# A nanobody against a nucleotidyltransferase family protein

The surface this nanobody comes to cover is a patchwork of short helices, strands and loops, with aromatic and aliphatic side chains lying among serines and aspartates. It belongs to a nucleotidyltransferase family protein from Alphaproteobacteria. The structures and binding effects described here all come from computation, and none has been measured.

Target sequence: MSAPVDIRPQDLHAVWGVLSAALPKDAQVFVFGSRAKGNAKRASDLDLAVDLGRALSRAERILLAEGFEASDLPYRVDVVDLWDVSESFAAIIEGDKVALAKVEVSG

Starting nanobody: QVQLAESGGGLVQPGGSLRLSCSASGGLDNINAVGWYRQAPGKQRELVASILLRFSSTTNYADSVKGRFTISRDNVEKRVYLEMNNLKPEDTAVYYCNAIARRDEYWGQGTQVTVSS

A model of the two together, with the target as the first chain:
Amino acid sequence: MSAPVDIRPQDLHAVWGVLSAALPKDAQVFVFGSRAKGNAKRASDLDLAVDLGRALSRAERILLAEGFEASDLPYRVDVVDLWDVSESFAAIIEGDKVALAKVEVSG
Amino acid sequence: QVQLAESGGGLVQPGGSLRLSCSASGGLDNINAVGWYRQAPGKQRELVASILLRFSSTTNYADSVKGRFTISRDNVEKRVYLEMNNLKPEDTAVYYCNAIARRDEYWGQGTQVTVSS
């Protein structure tokens, strides 16, 4: 059982709104970085890794970037495509990633 | 093209310490992450420690080195260090710095660490 990821319920709702508008329903999305490890400050970036089993299309990248830019989230959201990174980078992300679908929100 | 230089390897007795250093030509400004890997004779290369430099910074360690090794960055010298304490014979390996830019990754030539009486 993983530790709670440091994200507010309203923020998680906004994040899923952007993801569902940009990505197919079977997309796997993970949190990595400080929010996944419980070390985040309030203004820390939210770092997401996406696994579609393929690289993101140009349209998907644009929709994600524009969706998060237009959101009311109080921090930046960085999105990494797991199919467009080196094996070494994927291994580093693996060390702290947590599935977004299983995120227990913090109070 | 980024060139990596490792330093700090050598021969040390069990229980001793070494600090490895990794520098990149052009500095670390466009480097997303640095990993230290090691490869012992007859074994697969393994990641021992990593640090995210651009994202919300985190460090990670292999179980075999937790509590003994510390990875860090020096923002003034633009270097990444691996501080290795309480070294054991099983830590003997060639250690490689791996720097990951946006679309590319780079490897150093490696530095030998030998832990022996």

Residues are numbered sequentially along each chain, without an antibody numbering scheme. The starting design has no reliably predicted binding position. Each candidate is made from the running best and compared with it, and every substitution is in the binder.

## Asn32Asp, Ala33Ile and Arg102Gly

With Asn32Asp and Ala33Ile in CDR1 and Arg102Gly in CDR3, the candidate ranks far better. A defined complex emerges: Asp32 rests against target Phe89, Ile33 against target Phe89 and Ile92, and Gly102 forms a main-chain hydrogen bond with the backbone of target Ser86. Isoleucine plausibly covers this hydrophobic helix face better than alanine, but the gain belongs to the three substitutions jointly. All are carried forward.

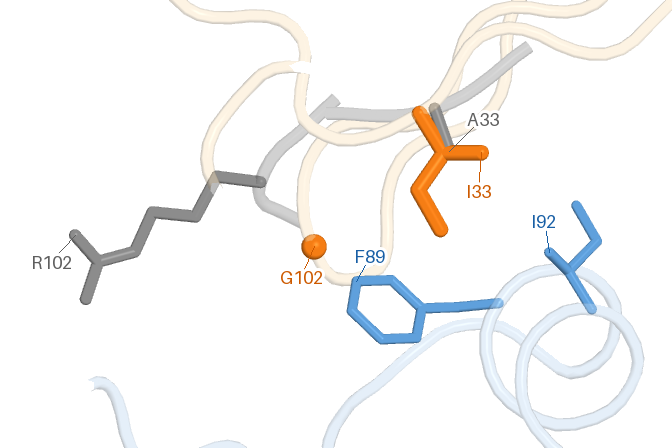
Ala33Ile and Arg102Gly are shown with target Phe89 and Ile92, with old side chains gray, new ones orange and target residues blue. In every panel, a dashed line is a polar contact in that particular model; a bond that most other predictions lack is treated as absent in the text.

## Glu105Asp

Glu105Asp, in CDR3, leaves computed binding about the same. Glutamate hydrogen-bonds to target Ser88, while the shorter aspartate bonds to both Ser86 and Ser88. Either carboxylate appears to suit these hydroxyls, and the running best keeps Glu105.

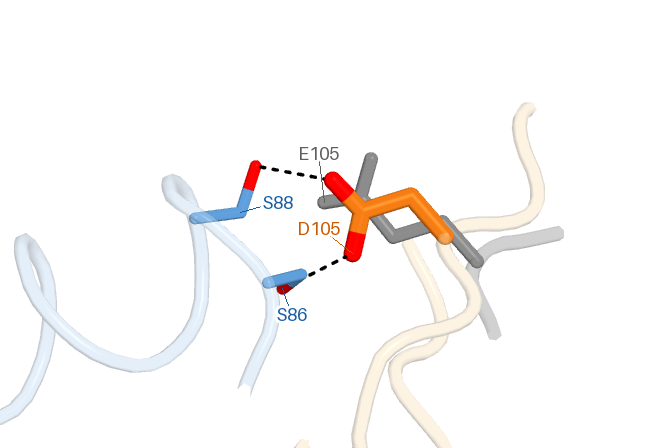
Glu105Asp is shown with target Ser86 and Ser88.

## Asp32Asn and Thr58Phe

Pairing Asp32Asn with Thr58Phe sends computed binding sharply down. In the running best, Asp32 touches target Phe89, and Thr58 in CDR2 lies against target Gly33, Ser34 and Lys37. The candidate has no dependable placement. A phenyl ring may be too large for threonine's niche, although the lost charge at binder position 32 could also matter.

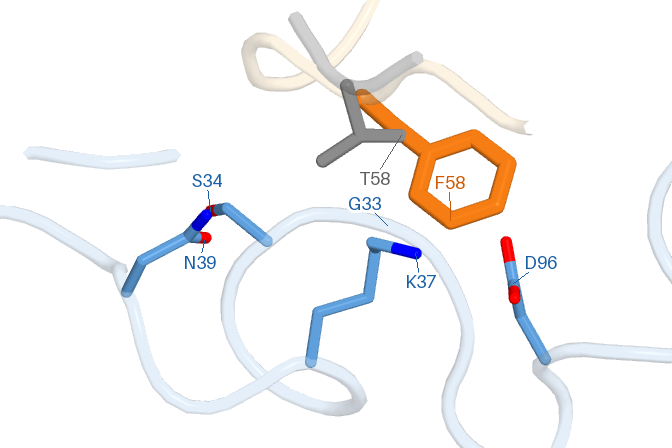
Thr58Phe, overlaid on the earlier pose, is shown with target Gly33, Ser34, Lys37, Asn39 and Asp96.

## Thr58Asn

On its own, Thr58Asn ranks worse. Asparagine still touches target Gly33 and Lys37 and adds a hydrogen bond to Asp96, but gives up threonine's contact with Ser34. The fit of a compact, branched side chain seems to be worth more here than the new bond, so Thr58 stays.

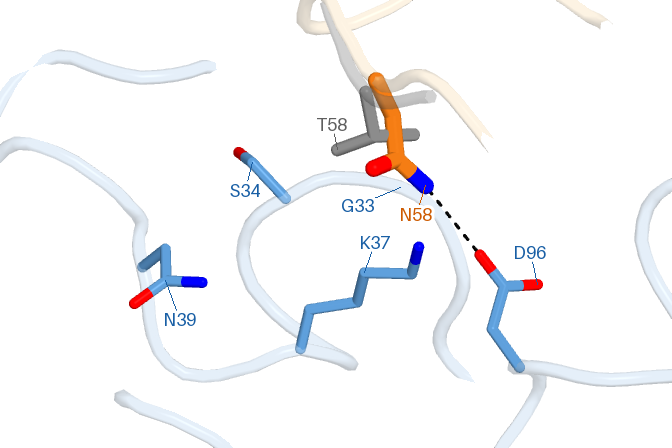
Thr58Asn is shown with target Gly33, Ser34, Lys37, Asn39 and Asp96.

## Asn98Gln

Computed binding goes up with Asn98Gln, at the base of CDR3. Asparagine has no lasting contact with the target, whereas glutamine hydrogen-bonds to target Ser88, probably because its extra methylene brings the amide within reach. Binder Glu105 also gains bonds to target Ser86 and the Ser88 backbone. This candidate becomes the running best.

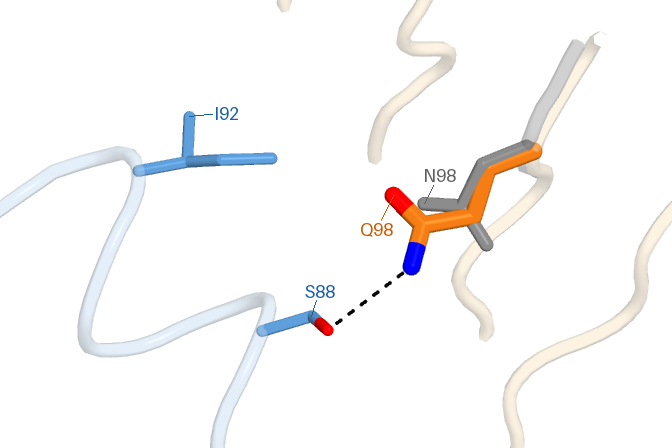
Asn98Gln is shown with target Ser88 and Ile92.

## Asn30Gly

The CDR1 substitution Asn30Gly makes no appreciable difference to the ranking. Neither residue keeps in contact with the target, so removing the side chain presumably costs the interface little. Asn30 is retained.

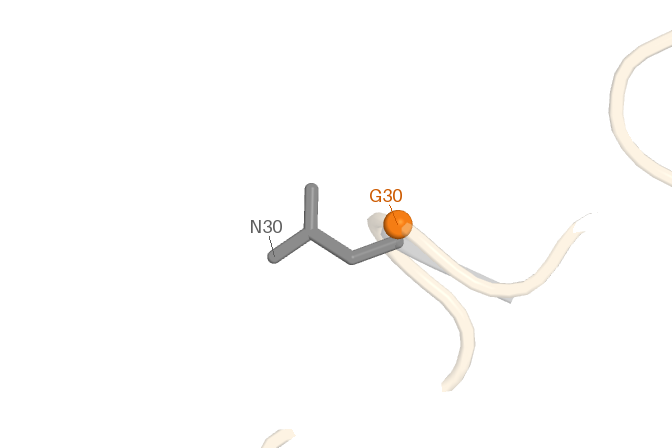
Asn30Gly is shown with no target residue near enough to draw.

## Ser56Tyr

Ser56Tyr, in CDR2, ranks far worse. Serine hydrogen-bonds to the side chain and backbone of target Ser34, and engages target Asp47 through both its hydroxyl and its own backbone. With tyrosine, the binder has no credible placement. Tyrosine also carries a hydroxyl, but at the far end of a ring that is probably too bulky for this polar site.

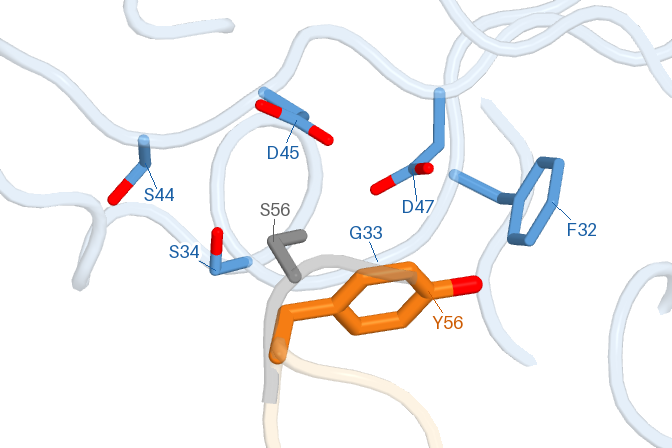
Ser56Tyr is shown with target Phe32, Gly33, Ser34, Ser44, Asp45 and Asp47.

## Gly102Leu

Computed binding holds steady with Gly102Leu. Both residues make the same backbone-to-backbone hydrogen bond with target Ser86. Such a bond needs no particular side chain, which likely explains the tolerance. The running best keeps glycine.

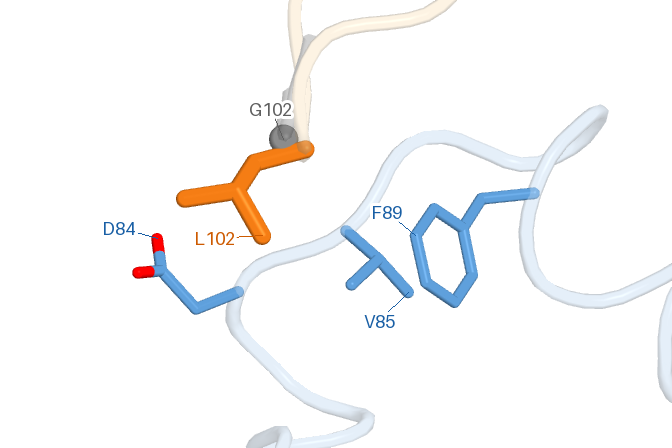
Gly102Leu is shown with target Asp84, Val85 and Phe89.

## Ile33Tyr and Ser50Arg

The candidate carrying Ile33Tyr and Ser50Arg ranks far worse. Binder Ile33 and CDR2 residue Ser50 both lie against target Ile92, with Ile33 also covering Phe89. After the substitutions, no trustworthy complex is predicted. Two larger side chains, one of them charged, may crowd this hydrophobic patch, but their effects cannot be separated.

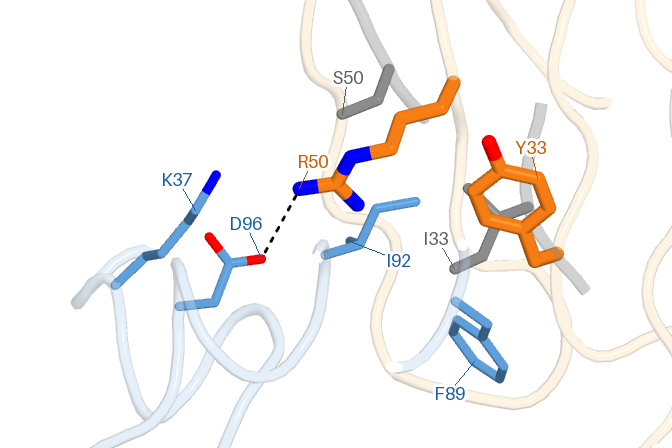
Ile33Tyr and Ser50Arg are shown with target Lys37, Phe89, Ile92 and Asp96.

## Ile33Val and Ser56Phe

Ile33Val together with Ser56Phe brings computed binding far down. The binder's position becomes uncertain, so neither the Ile33 contacts with target Phe89 and Ile92 nor the Ser56 bonds to Ser34 and Asp47 can be traced. Given the tyrosine result, a ring at position 56 could be enough to explain this. Whether valine can serve at position 33 remains open.

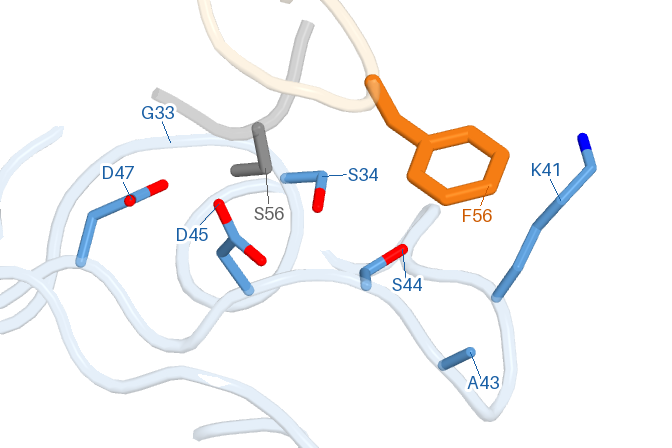
Ser56Phe, overlaid on the earlier pose, is shown with target Gly33, Ser34, Lys41, Ala43, Ser44, Asp45 and Asp47.

## Arg54Leu and Phe55Ser

Changing two CDR2 neighbors, Arg54Leu and Phe55Ser, gives a far worse ranking. Arg54 only grazes target Asp45, Asp78 and Val80, but Phe55 nestles among target Phe32, Asp47, Asp78, Val80 and Phe89. The candidate finds no settled position. Losing the ring's broad contact is the likelier cause, though a positive charge beside target aspartates disappears too.

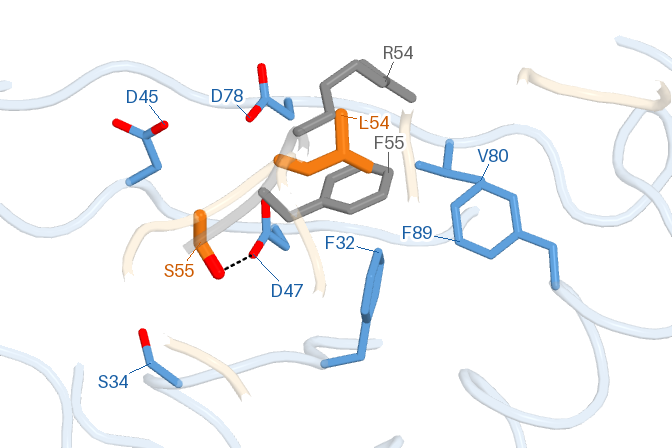
Phe55Ser and Arg54Leu are shown with target Phe32, Ser34, Asp45, Asp47, Asp78, Val80 and Phe89.

## Ile33Ala and Gln98Asn

When Ile33Ala and Gln98Asn restore two starting residues, computed binding goes down steeply. Alanine still touches target Phe89 but misses Ile92, and asparagine merely brushes Ser88 where glutamine made a hydrogen bond.

Elsewhere, binder Asp32 leaves target Phe89, Arg103 leaves Val85, and Gly102 loses its bond to Ser86. Binder Thr58 gains a bond to target Asp96, which does not compensate. The drop is larger than the earlier gain from Gln98, suggesting that Ile33 also helps seat the binder.

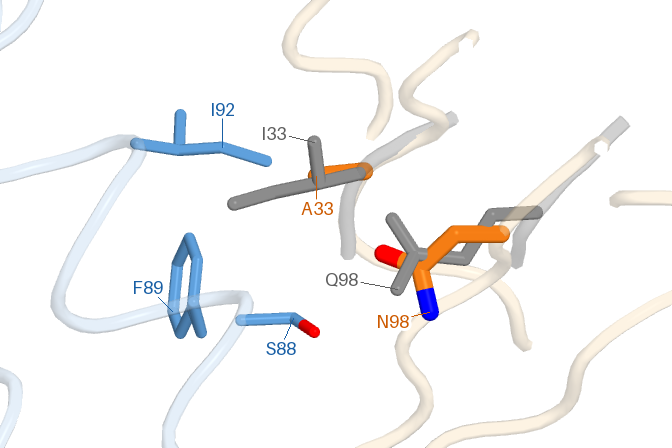
Ile33Ala and Gln98Asn are shown with target Ser88, Phe89 and Ile92.

## Ser56Asp and Glu105Asp

The combination of Ser56Asp and Glu105Asp ranks better. Asp105 keeps hydrogen bonds to target Ser86 and Ser88, though it lacks glutamate's packing against them and its bond to the Ser88 backbone. Asp56 gives up serine's bonds to target Ser34 and Asp47 and places a negative charge near target Asp45 and Asp47, which would normally be unfavorable.

These contacts do not explain the improvement. Glu105Asp was neutral earlier, but that was before Gln98 was present, so neither substitution can take sole credit. Both enter the running best.

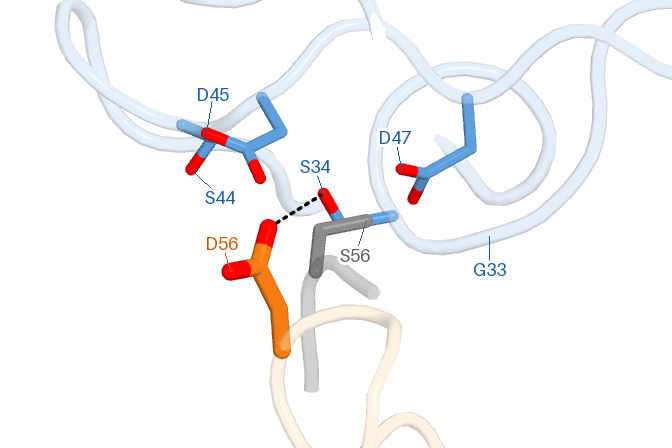
Ser56Asp is shown with target Gly33, Ser34, Ser44, Asp45 and Asp47.

## Phe55Ile and Asp56Val

With Phe55Ile and Asp56Val, computed binding falls a long way. The binder adopts a different pose, in which Ile55 touches target Glu104 and Val56 skims target Lys102 and Glu104. Valine removes the like-charge pairing, but isoleucine may be a poor replacement for the flat ring that lay among target Phe32, Val80 and Phe89. Either change could contribute to the move.

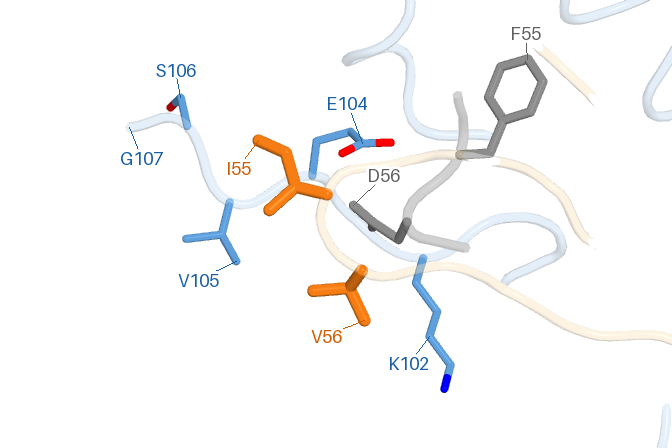
Phe55Ile and Asp56Val, with the old binder overlaid on the new pose, are shown with target Lys102, Glu104, Val105, Ser106 and Gly107.

## Asp32Asn, Thr58Asn and Asp105Glu

Asp32Asn, Thr58Asn and Asp105Glu together rank far worse. In the running best, Asp32 touches target Phe89, Thr58 lies against Gly33 and Lys37 while bonding to the Ser34 backbone, and Asp105 bonds to Ser86 and Ser88. The candidate cannot be placed with confidence. Thr58Asn was already unfavorable alone, and both candidates that restore Asn32 lose their pose, which hints at a role for Asp32 without isolating it.

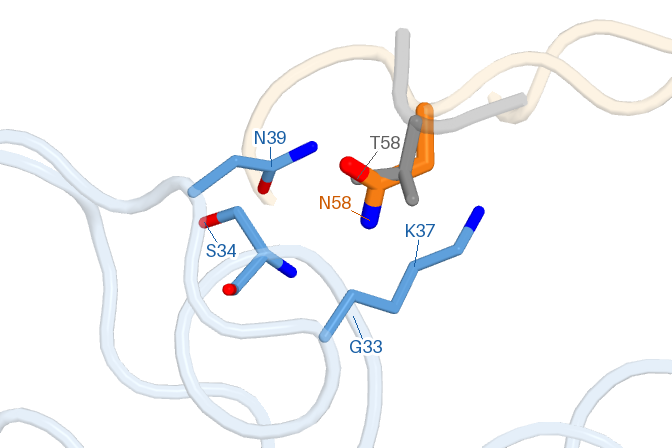
Thr58Asn is shown with target Gly33, Ser34, Lys37 and Asn39.

## Thr58Tyr and Gly102Asn

Computed binding is much lower for Thr58Tyr with Gly102Asn. No reliable complex remains to show the Thr58 contacts around target Ser34 or the Gly102 bond to target Ser86. Since position 102 accepted leucine, the ring at position 58 is the stronger suspect, although asparagine is never tested alone at 102.

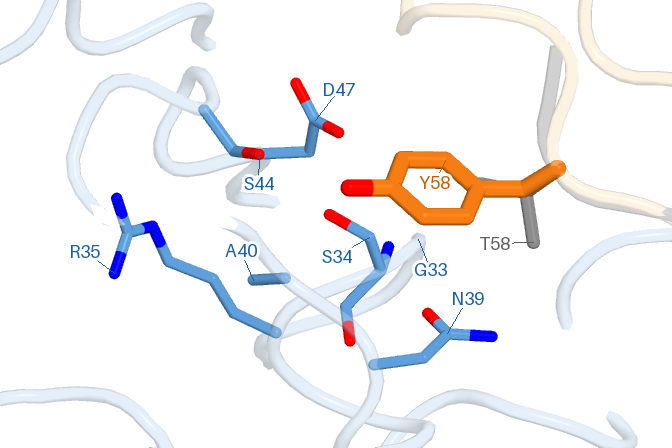
Thr58Tyr, overlaid on the earlier pose, is shown with target Gly33, Ser34, Arg35, Asn39, Ala40, Ser44 and Asp47.

## Ile100Phe and Asp105Lys

The CDR3 pair Ile100Phe and Asp105Lys ranks far worse. Ile100 lies against target Ser88 and Phe89, and Asp105 bonds to Ser86 and Ser88. In the candidate, the binder relocates: Phe100 meets target His13 and Gly17, while Lys105 has no persistent partner. Added bulk, charge reversal or both may spoil the original fit.

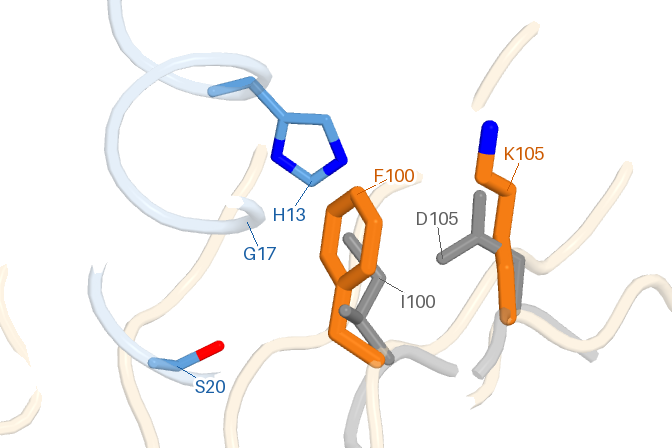
Ile100Phe and Asp105Lys, with the old binder overlaid on the new pose, are shown with target His13, Gly17 and Ser20.

## Phe55Met and Gly102Leu

Phe55Met combined with Gly102Leu takes computed binding well down. Methionine abandons the ring's contacts around target Phe32 and Phe89 and only glances off Asp45. Leu102 keeps the backbone bond to target Ser86 and now touches Val80, Val85 and Phe89. Binder Arg54 gains a salt bridge to target Asp47 and Thr58 packs against Ser34, while Arg103 loses contact with Val85.

Gly102Leu was neutral in an earlier background, so losing Phe55 is the probable cause, and the new contacts do not make up for it.

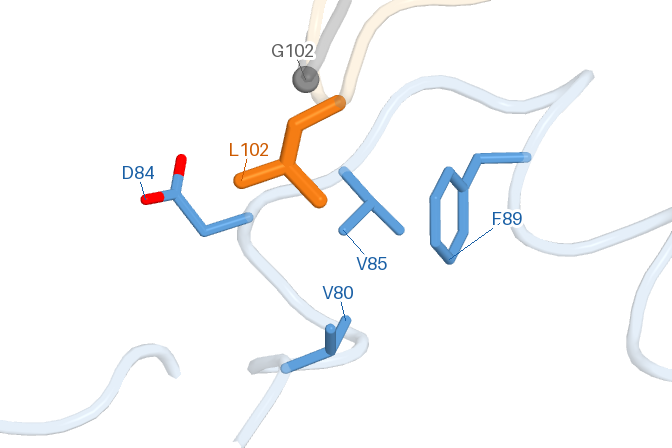
Gly102Leu is shown with target Val80, Asp84, Val85 and Phe89.

## What this target wants from a binder

The best design overall carries Asn32Asp, Ala33Ile, Ser56Asp, Asn98Gln, Arg102Gly and Glu105Asp. It ranks far better than the start, and its interface is predicted with confidence.

Final nanobody: QVQLAESGGGLVQPGGSLRLSCSASGGLDNIDIVGWYRQAPGKQRELVASILLRFDSTTNYADSVKGRFTISRDNVEKRVYLEMNNLKPEDTAVYYCQAIAGRDDYWGQGTQVTVSS

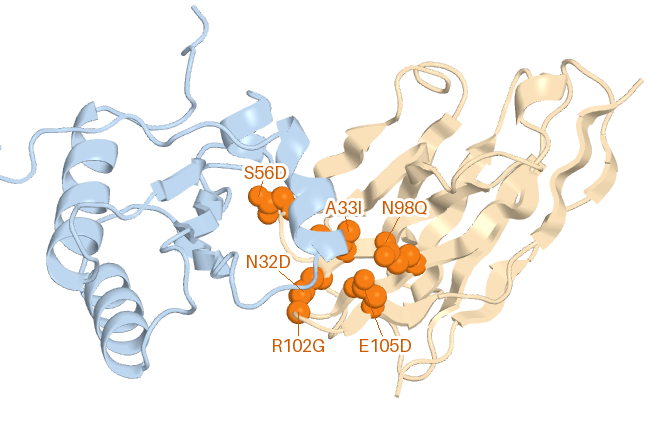
The whole final complex is shown with the target pale blue, the binder pale orange and the side chains that differ from the start as orange spheres.

The predictions favor a hydrophobic center built around target Phe32, Val80, Phe89 and Ile92. The binder covers it with an aromatic ring at 55 and aliphatic side chains at 33, 52 and 100, with Asp32 and the small Ser50 alongside. Every candidate that replaces Phe55 or Ile33 ranks far worse, though each also carries another substitution.

Around that center, the predictions favor polar groups with suitable reach. Binder Gln98 and a carboxylate at 105 engage target Ser88, while that carboxylate and the backbone at 102, whether glycine or leucine, engage Ser86. In the final model, binder Arg54 and Arg103 form salt bridges with target Asp78 and Asp84, respectively, and framework Asn60 bonds to target Lys37 and Asp96, although none of these is tested alone.

Near target Ser34, the predictions favor compact polar residues: threonine at binder position 58 and serine or aspartate at 56. They argue against rings at either position, against asparagine at 58 or 98, and, more tentatively, against crowding target Ile92 or reversing the charge at binder position 105.